# Fitting a minibinder to an Rrf2 family regulator

This site on an Rrf2 family transcriptional regulator from Corynebacterium posed a problem of mixed chemistry. Proline, leucine and valine lay close to several acidic side chains, so a binder had to cover nonpolar surface without leaving charged groups cut off from both water and a partner. All structures and binding outcomes here were computed predictions, not laboratory measurements.

Target sequence: MQLNRATELGIRILMQLAALDDAASAAGVAPPRYTSSSIADDIGAPQTHVAKVVSKLAELGLVRSTRGRTGGVALTPEALLKPLGSLIRDLEGARLANYRVHDPCPFVPECALHAVLRGAADQFFTILDKTTVADIVPVSPAKAMPV

Starting binder, 75 residues: MSLKERIRELIRRYESGEISAEEYARRQIEVLRNLFPSRGIAGLRESVREAEGDEEAMQRVARKILLLARAVLRR

Computed backbone of the complex, before any changes:
């Protein structure tokens, strides 16, 4: 199974923001200001790509993004309780809807193969929905290093 | 006492060691319950039930709830 790059990046951005917040909490300090640029540096991704995905996450209500000298990117509490399957559906969009496309099957009025594939896809997301973003927060935030 | 003040007070008690991870988790869930869909709250309660008798697991649940609570305070 392979997620598209934007979906994978969106999940990693949420994980990073949560890990940074958790580290600040453990240190007894207010979280510092996070920007698309600092997040991109941390996770080793292009800044322009991160900025686009942050904008999408903000549209979904999963981050709050503010402009200006004191602005930045902050995780919303709603993001932490977001079920993982729902998150992936939102970020993948129409790509995953195609697994549910009805095509006439030449062998029967309703194709058994399409029914099995639809059922497997439904189970995949049902399993993932038992996990929230809060459940996958890493112990430590990433620090970007070229591998 | 406002909702945010109740959240902060439980954090203070947990971080100072006045209350256990389990007591913090149970009480903070009930303070937060009306801020989120009931399915999300039920999931947190289930996490507490699953961690009963396992202090390491309960500490992880408490930290998850602490992270959630701090995100609420920041809004």
């Amino acid at each position: 199974m392979q997620l598209n790059r934007a979906t994978e990046l969106g999940i990693r951005i949420l994980m990073q923001l949560a890990a940074l917040d958790d580290a600040a909490s453990a240190a007894g300090v207010a979280p510092p200001r996070y920007t698309s640029s600092s997040i991109a540096d941390d996770i080793g991704a292009p800044q322009t790509h991160v900025a686009k995905v942050v904008s999408k996450l903000a549209e979904l209500g999963l981050v709050r993004s503010t402009r200006g000298r004191t602005g930045g990117v902050a995780l919303t509490p709603e993001a932490l309780l977001k079920p993982l399957g729902s998150l992936i559906r939102d970020l993948e969009g129409a790509r995953l809807a195609n697994y549910r496309v009805h095509d006439p099957c030449p062998f029967v009025p309703e194709c058994a193969l399409h029914a099995v594939l639809r059922g497997a896809a439904d189970q995949f997301f049902t399993i993932l929905d038992k996990t929230t973003v809060a459940d996958i927060v890493p112990v430590s935030p990433a620090k970007a290093m070229p591998v | 006492m406002s909702l945010k003040e109740r959240i902060r007070e439980l954090i203070r008690r947990y971080e100072s060691g006045e209350i256990s991870a389990e007591e913090y988790a149970r009480r903070q869930i009930e303070v937060l319950r009306n801020l989120f869909p009931s399915r999300g709250i039920a999931g947190l309660r289930e996490s507490v039930r699953e961690a009963e008798g396992d202090e390491e697991a309960m500490q992880r649940v408490a930290r998850k709830i602490l992270l959630l609570a701090r995100a609420v305070l920041r809004r």

The binder met the target mainly through helix 4. Its L67, L68, A71 and V72 supplied nonpolar contacts, while R63, K64, R74 and the terminal R75 paired with target D22, D135, D21 and E78, respectively. Each step was made on the running best, and its mutations were carried forward only where stated.

## Helix 4 and the loop at position 36

Step 1. With R63N engineered into helix 4, the target was predicted to find the binder a far looser partner. Binder R63 had formed a salt bridge with target D22, and the variant could not be placed reliably. Asparagine probably lacked both the reach and the charge to serve that aspartate.

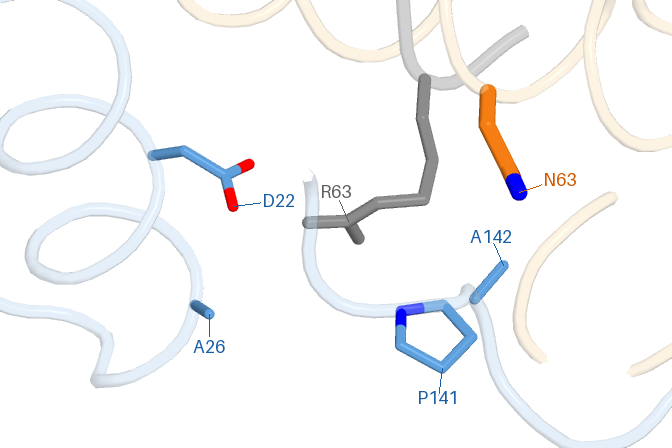
R63N near target D22 and A26, with the old side chain in gray, the new one in orange and target residues in blue. Dashes in these pictures mark polar contacts in a single prediction; the text follows the consensus of the predictions, so the two can differ.

Step 2. As for N34R+E46D+A71N+R75Q, the binder ended up with worse predicted binding. Binder positions 34 and 46 had no lasting target contact before or after. N71 added target L80 to its contact with P77, while Q75 exchanged a salt bridge to target E78 for a hydrogen bond to target R64. An amide against nonpolar surface may have been costly, but no mutation was isolated.

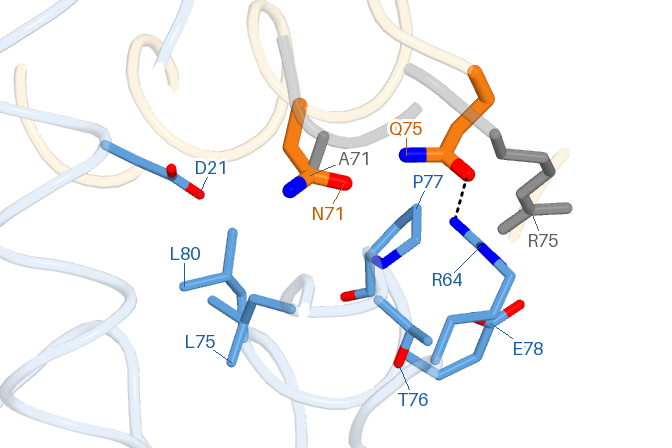
A71N+R75Q with target R64, P77, E78 and L80.

Step 3. The computed binding outcome for F36I, compared with the running best, was a loss. The binder's loop phenylalanine had rested on target P77 and L81, whereas isoleucine reached only L81. Binder L44, L67 and L68 also gave up contacts. The shorter, branched side chain apparently covered the patch less well, and new hydrogen bonds from binder E15 and R63 did not compensate.

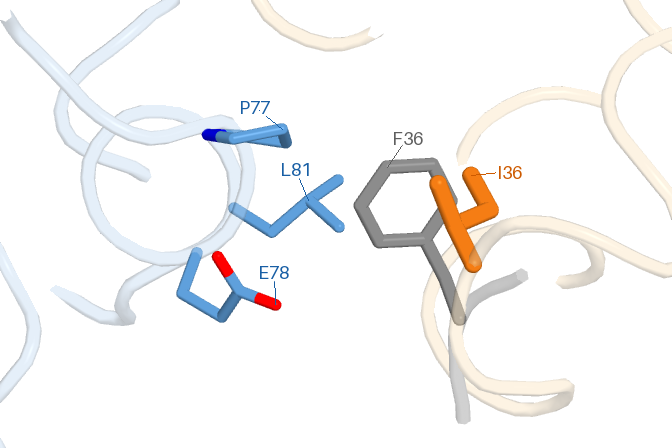
F36I beside target P77, E78 and L81.

Step 4. With L66Y+L68V+A71S+R74Q, the binder was expected to bind less avidly. Y66 reached target M145 and S71 stayed on target P77, but V68 lost that proline. Q74 lay against target P31 instead of pairing with D21. The binder also shifted, and its R75 separated from target E78. Reduced packing and lost charge pairs could both have contributed.

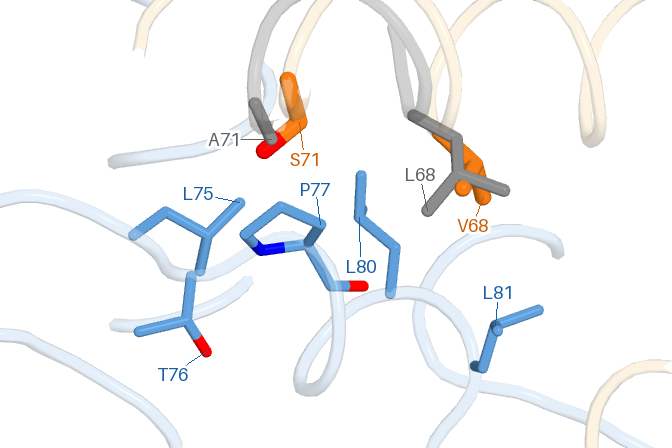
L68V+A71S with target P77, L80 and L81.

## Helix 2 and the face toward target D22

Step 5. Q28A, placed in the running best, seemed favorable to predicted binding and was carried forward. Neither residue at this helix 2 position held a target contact. Elsewhere, binder E15 and R63 gained hydrogen bonds to target S25 and the P138 backbone, and binder F36 reached target E78, while binder L67 and L68 left target L80. The effect was presumably indirect, and the contacts did not clearly explain it.

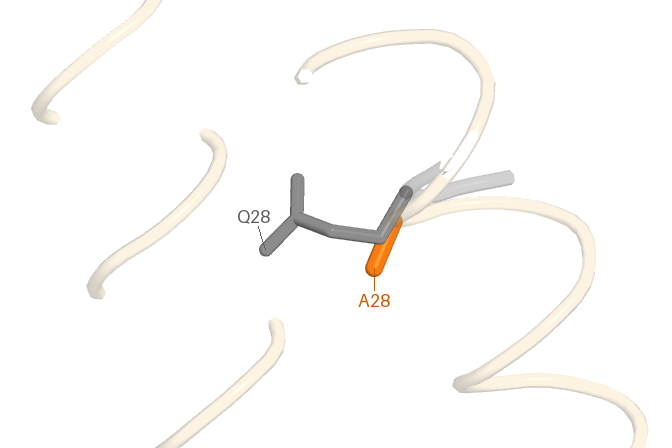
Q28A in the binder, with no target residue near enough to draw.

Step 6. Once L67F was introduced, the target was predicted to find a much looser partner. Binder L67 had sat against target D22 and V137, and phenylalanine left no dependable model of the complex. The space between those residues may have been too narrow for a rigid ring.

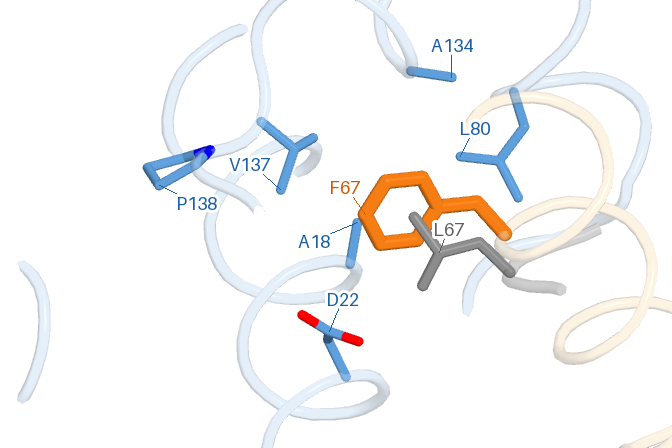
L67F among target A18, D22, L80 and V137.

Step 7. As for R63Q, modelled binding ended up worse. Arginine had engaged both target D22 and the P138 backbone, while glutamine merely lay against target V139. Binder L67 also lost target V137. Together with R63N, this suggested that a neutral amide could not replace the long, positive side chain.

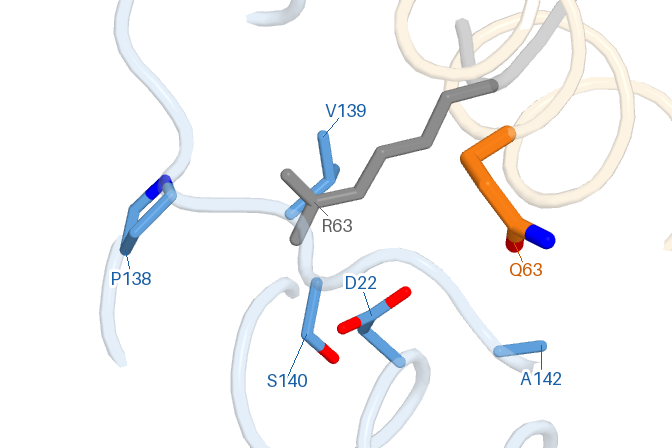
R63Q with target D22, P138 and V139.

## The C-terminal end and the acidic rim

Step 8. The predicted outcome for I41M+R75Q against the running best was a gain, and both were kept. In helix 3, M41 only grazed target L81, which isoleucine had contacted fully. Q75 stayed on target P77 and gave up the E78 salt bridge, but it also removed a positive charge near target R64. Relief of that repulsion may have helped, although the two mutations were not separated.

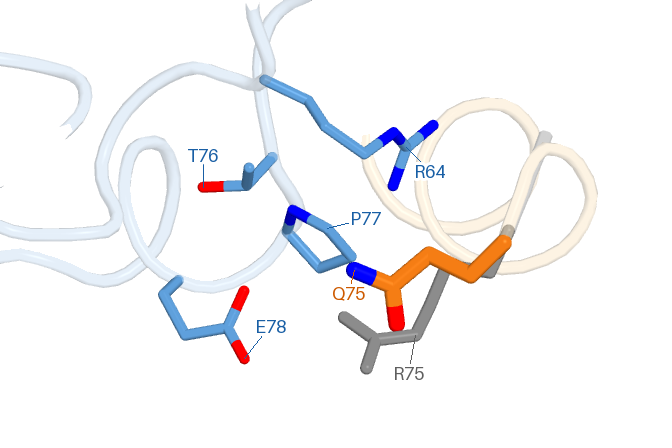
R75Q beside target R64, P77 and E78.

Step 9. With M1P+N34R+S47Q+R70N, the binder was expected to bind more avidly, and all four joined the running best. Only position 70 contacted the target consistently: arginine had hydrogen-bonded to target S25, and asparagine settled against D21 instead. Binder R63 gained a hydrogen bond to the target V137 backbone, and binder R74 traded the target L75 backbone for P31. A shorter residue at 70 may have let these arginines settle, though the other mutations could have contributed.

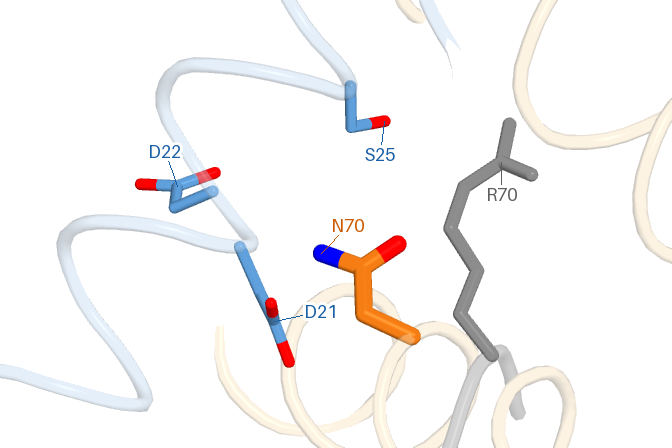
R70N with target D21, D22 and S25.

Step 10. K64R+N70R appeared strongly unfavorable to computed binding. The binder's new arginine at 64 preserved lysine's salt bridge to target D135 and contact with A134, but no longer packed against D135. Binder R70 returned from target D21 to S25. These modest changes did not account for so large a loss.

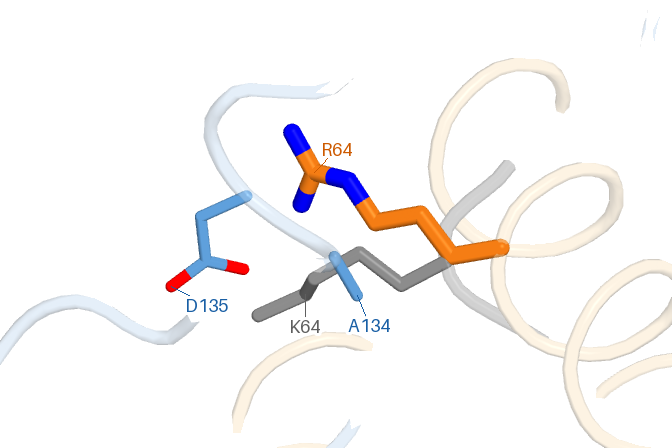
Binder K64R beside target A134 and D135.

## The nonpolar patch around target P77 and L80

Step 11. When A71N was engineered in alone, the target was predicted to find the binder a looser partner. Alanine had simply rested on target P77. Asparagine kept that contact, reached target L80 and hydrogen-bonded to the L75 backbone. Binder R74 and Q75 gained hydrogen bonds too, but E15 lost target S25 and L67 lost target L80. The new bonds perhaps failed to repay the cost of burying a larger, polar group.

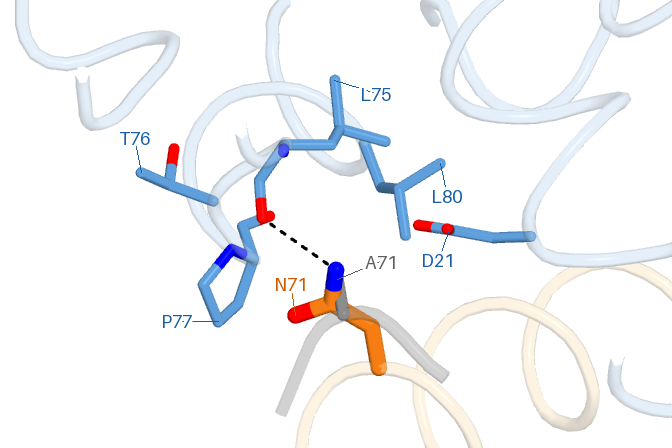
A71N with target L75, P77 and L80.

Step 12. As for I11F+E15D+L68K+Q75S, the binder ended up far worse in predicted binding. No trustworthy placement remained. Previously, binder I11 had brushed target S25, E15 had hydrogen-bonded to it, and Q75 had touched target P77. Binder L68 had covered target P77 and L81, making a charge there a plausible but unproven cause.

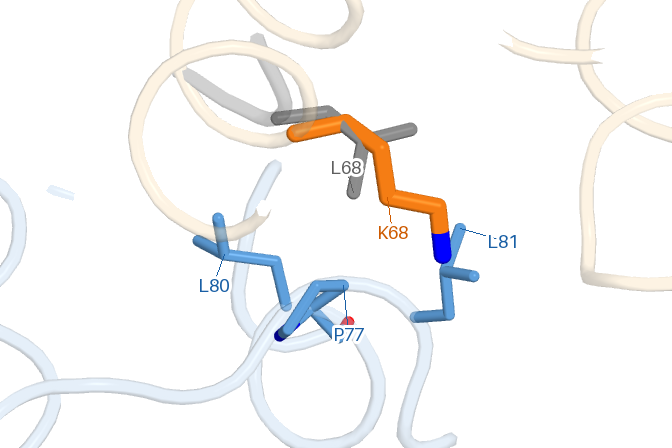
L68K laid onto the earlier design's pose, with target P77, L80 and L81.

Step 13. The modelled outcome for M41F+L68E, relative to the running best, was a large loss. Binder M41 had only skimmed target L81, while L68 had lain on target P77 and L81, and the variant's position was again uncertain. The patch seemed to reject either charge, although the added bulk at 41 could not be excluded.

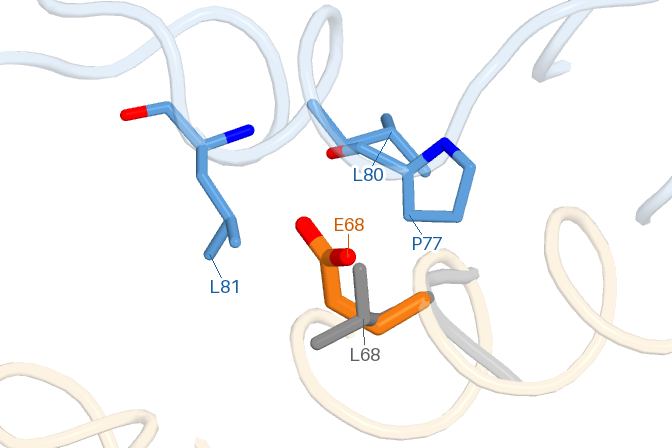
L68E laid onto the earlier design's pose, near target P77, L80 and L81.

Step 14. With E15D+L67A, the binder was expected to bind far less avidly. D15 lost the hydrogen bond to target S25. A67 scarcely reached target D22 and L80, where leucine had contacted both as well as V137. Binder R63 also lost its salt bridge and backbone hydrogen bonds, suggesting that the leucine might help seat this neighbor one helical turn away.

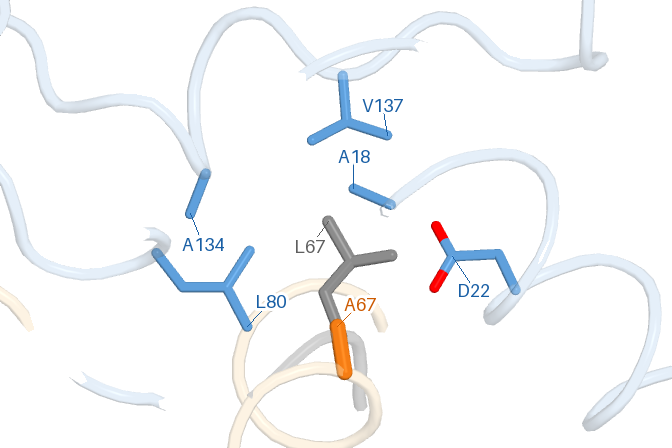
L67A among target D22, L80 and V137.

## The edge near target S25

Step 15. I65V+N70R, placed in the running best, seemed unfavorable to predicted binding. Binder position 65 made no persistent target contact with either residue. R70 again moved from target D21 to S25, while binder R63 lost the target V137 backbone and R74 lost target P31. This reversal of step 9 pointed toward asparagine at 70, though that position was never changed alone.

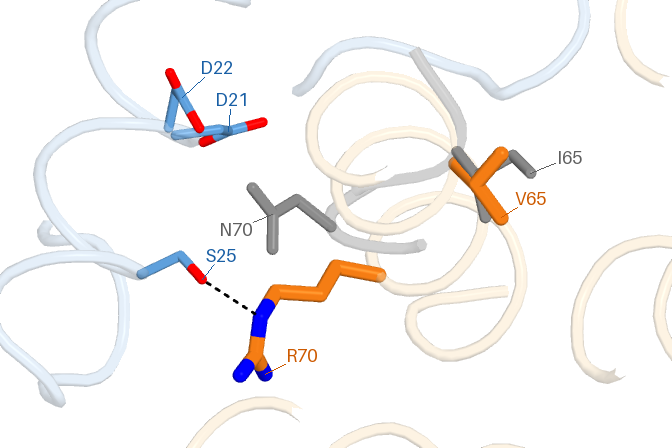
I65V+N70R with target D21, D22 and S25.

Step 16. With E15N built into helix 1, the target was predicted to find an essentially unchanged partner, and E15 stayed. Glutamate had hydrogen-bonded to target S25 while lying near the like-charged D22. Asparagine avoided that repulsion and bonded to the S25 backbone, so the negative charge appeared dispensable.

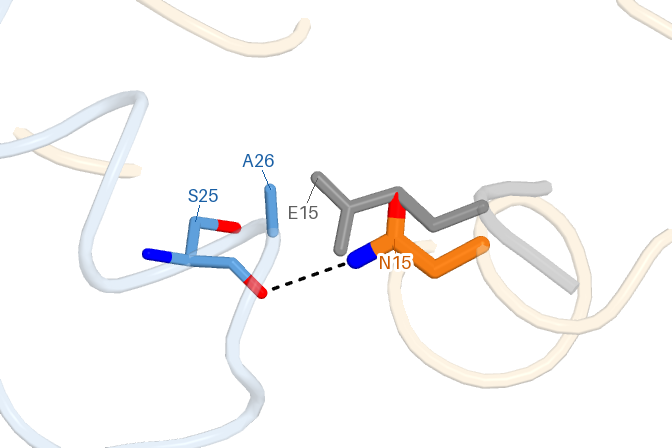
E15N beside target S25 and A26.

## The middle of helix 4 and the flanking loop

Step 17. As for E15K+L67F+L68Y+A71P, computed binding ended up far worse. The original residues had contacted target S25, D22, V137 and the P77 patch, and the variant had no reliable bound arrangement. L67F had already been damaging alone. Tyrosine at 68 might have added crowding, and proline might have distorted helix 4.

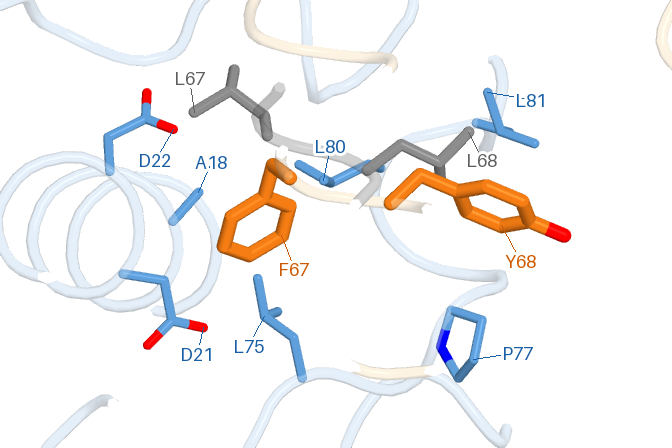
L67F+L68Y with target D22, P77, L80 and L81.

Step 18. Against the running best, the predicted outcome for F36N+R63A was a heavy loss. N36 hardly met target P77 and E78, which phenylalanine had covered. A63 touched target V139 but could make none of arginine's bonds to D22, V137 and P138. Weakening a packing contact and a polar anchor together probably explained the size of the drop.

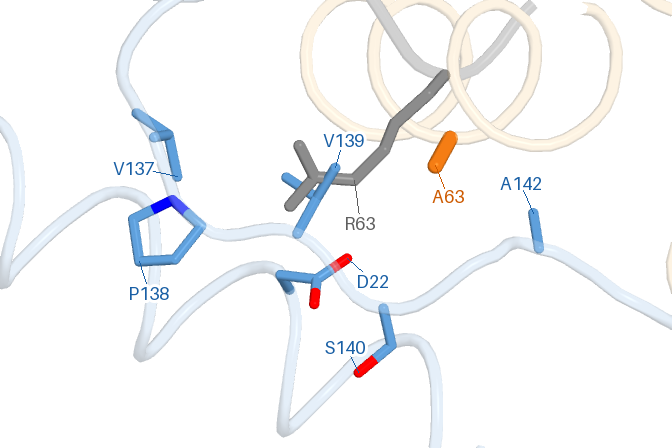
R63A with target D22, V137, P138 and V139.

Step 19. With F36M, the binder was expected to bind much as before, and F36 was retained. Methionine kept the contacts with target P77 and E78 and added L81. Set beside F36I, this suggested that nonpolar reach to target P77 mattered more than an aromatic ring.

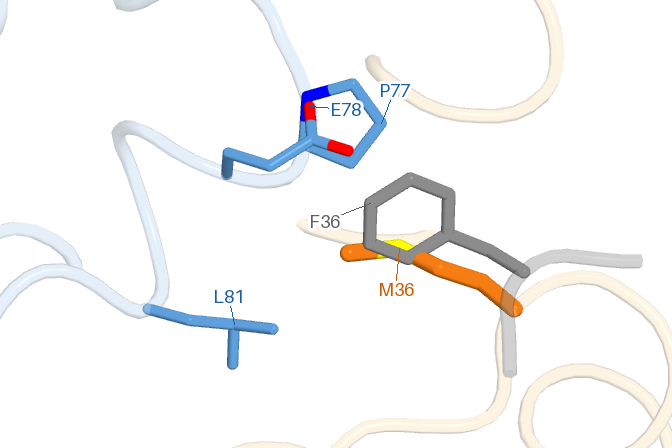
F36M beside target P77, E78 and L81.

## The interface as a whole

The best design came from step 9 and carried M1P+Q28A+N34R+I41M+S47Q+R70N+R75Q. Its predicted binding was far better than that of the starting binder.

Final sequence: PSLKERIRELIRRYESGEISAEEYARRAIEVLRRLFPSRGMAGLREQVREAEGDEEAMQRVARKILLLANAVLRQ

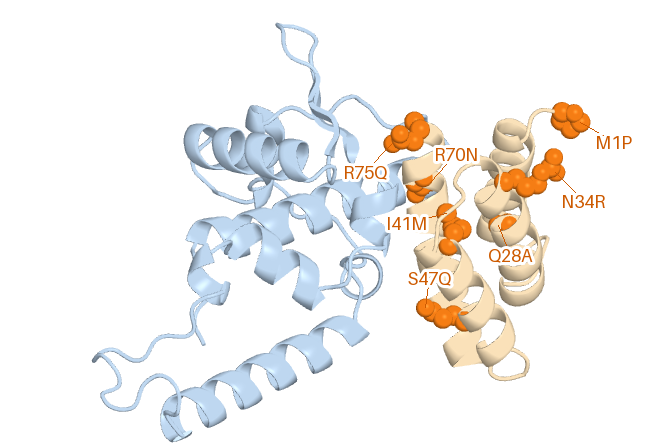
The final complex, with the target in pale blue, the binder in pale orange and side chains that differ from the start as orange spheres.

The predictions favored a helix with a closely fitted aliphatic center and positive charges facing the target's aspartates. Binder R63 had the clearest support, linking target D22 to the V137 and P138 backbone. Binder K64 and R74 paired with target D135 and D21, though neither was tested alone. Between them, the preferred binder residues were leucine at 67 and 68 and a small alanine at 71, with V72 also on target P77.

Around that center, the predictions accepted phenylalanine or methionine at binder position 36, and glutamate or asparagine at 15. They favored alanine at 28, outside the contact surface, and, on evidence from combined mutations only, neutral amides at 70 and 75.

They argued against shorter neutral residues at binder position 63, phenylalanine at 67, isoleucine at 36 and asparagine at 71, even when new hydrogen bonds appeared. Less directly, they also disfavored alanine at 67, either charge at 68 and arginine at 70.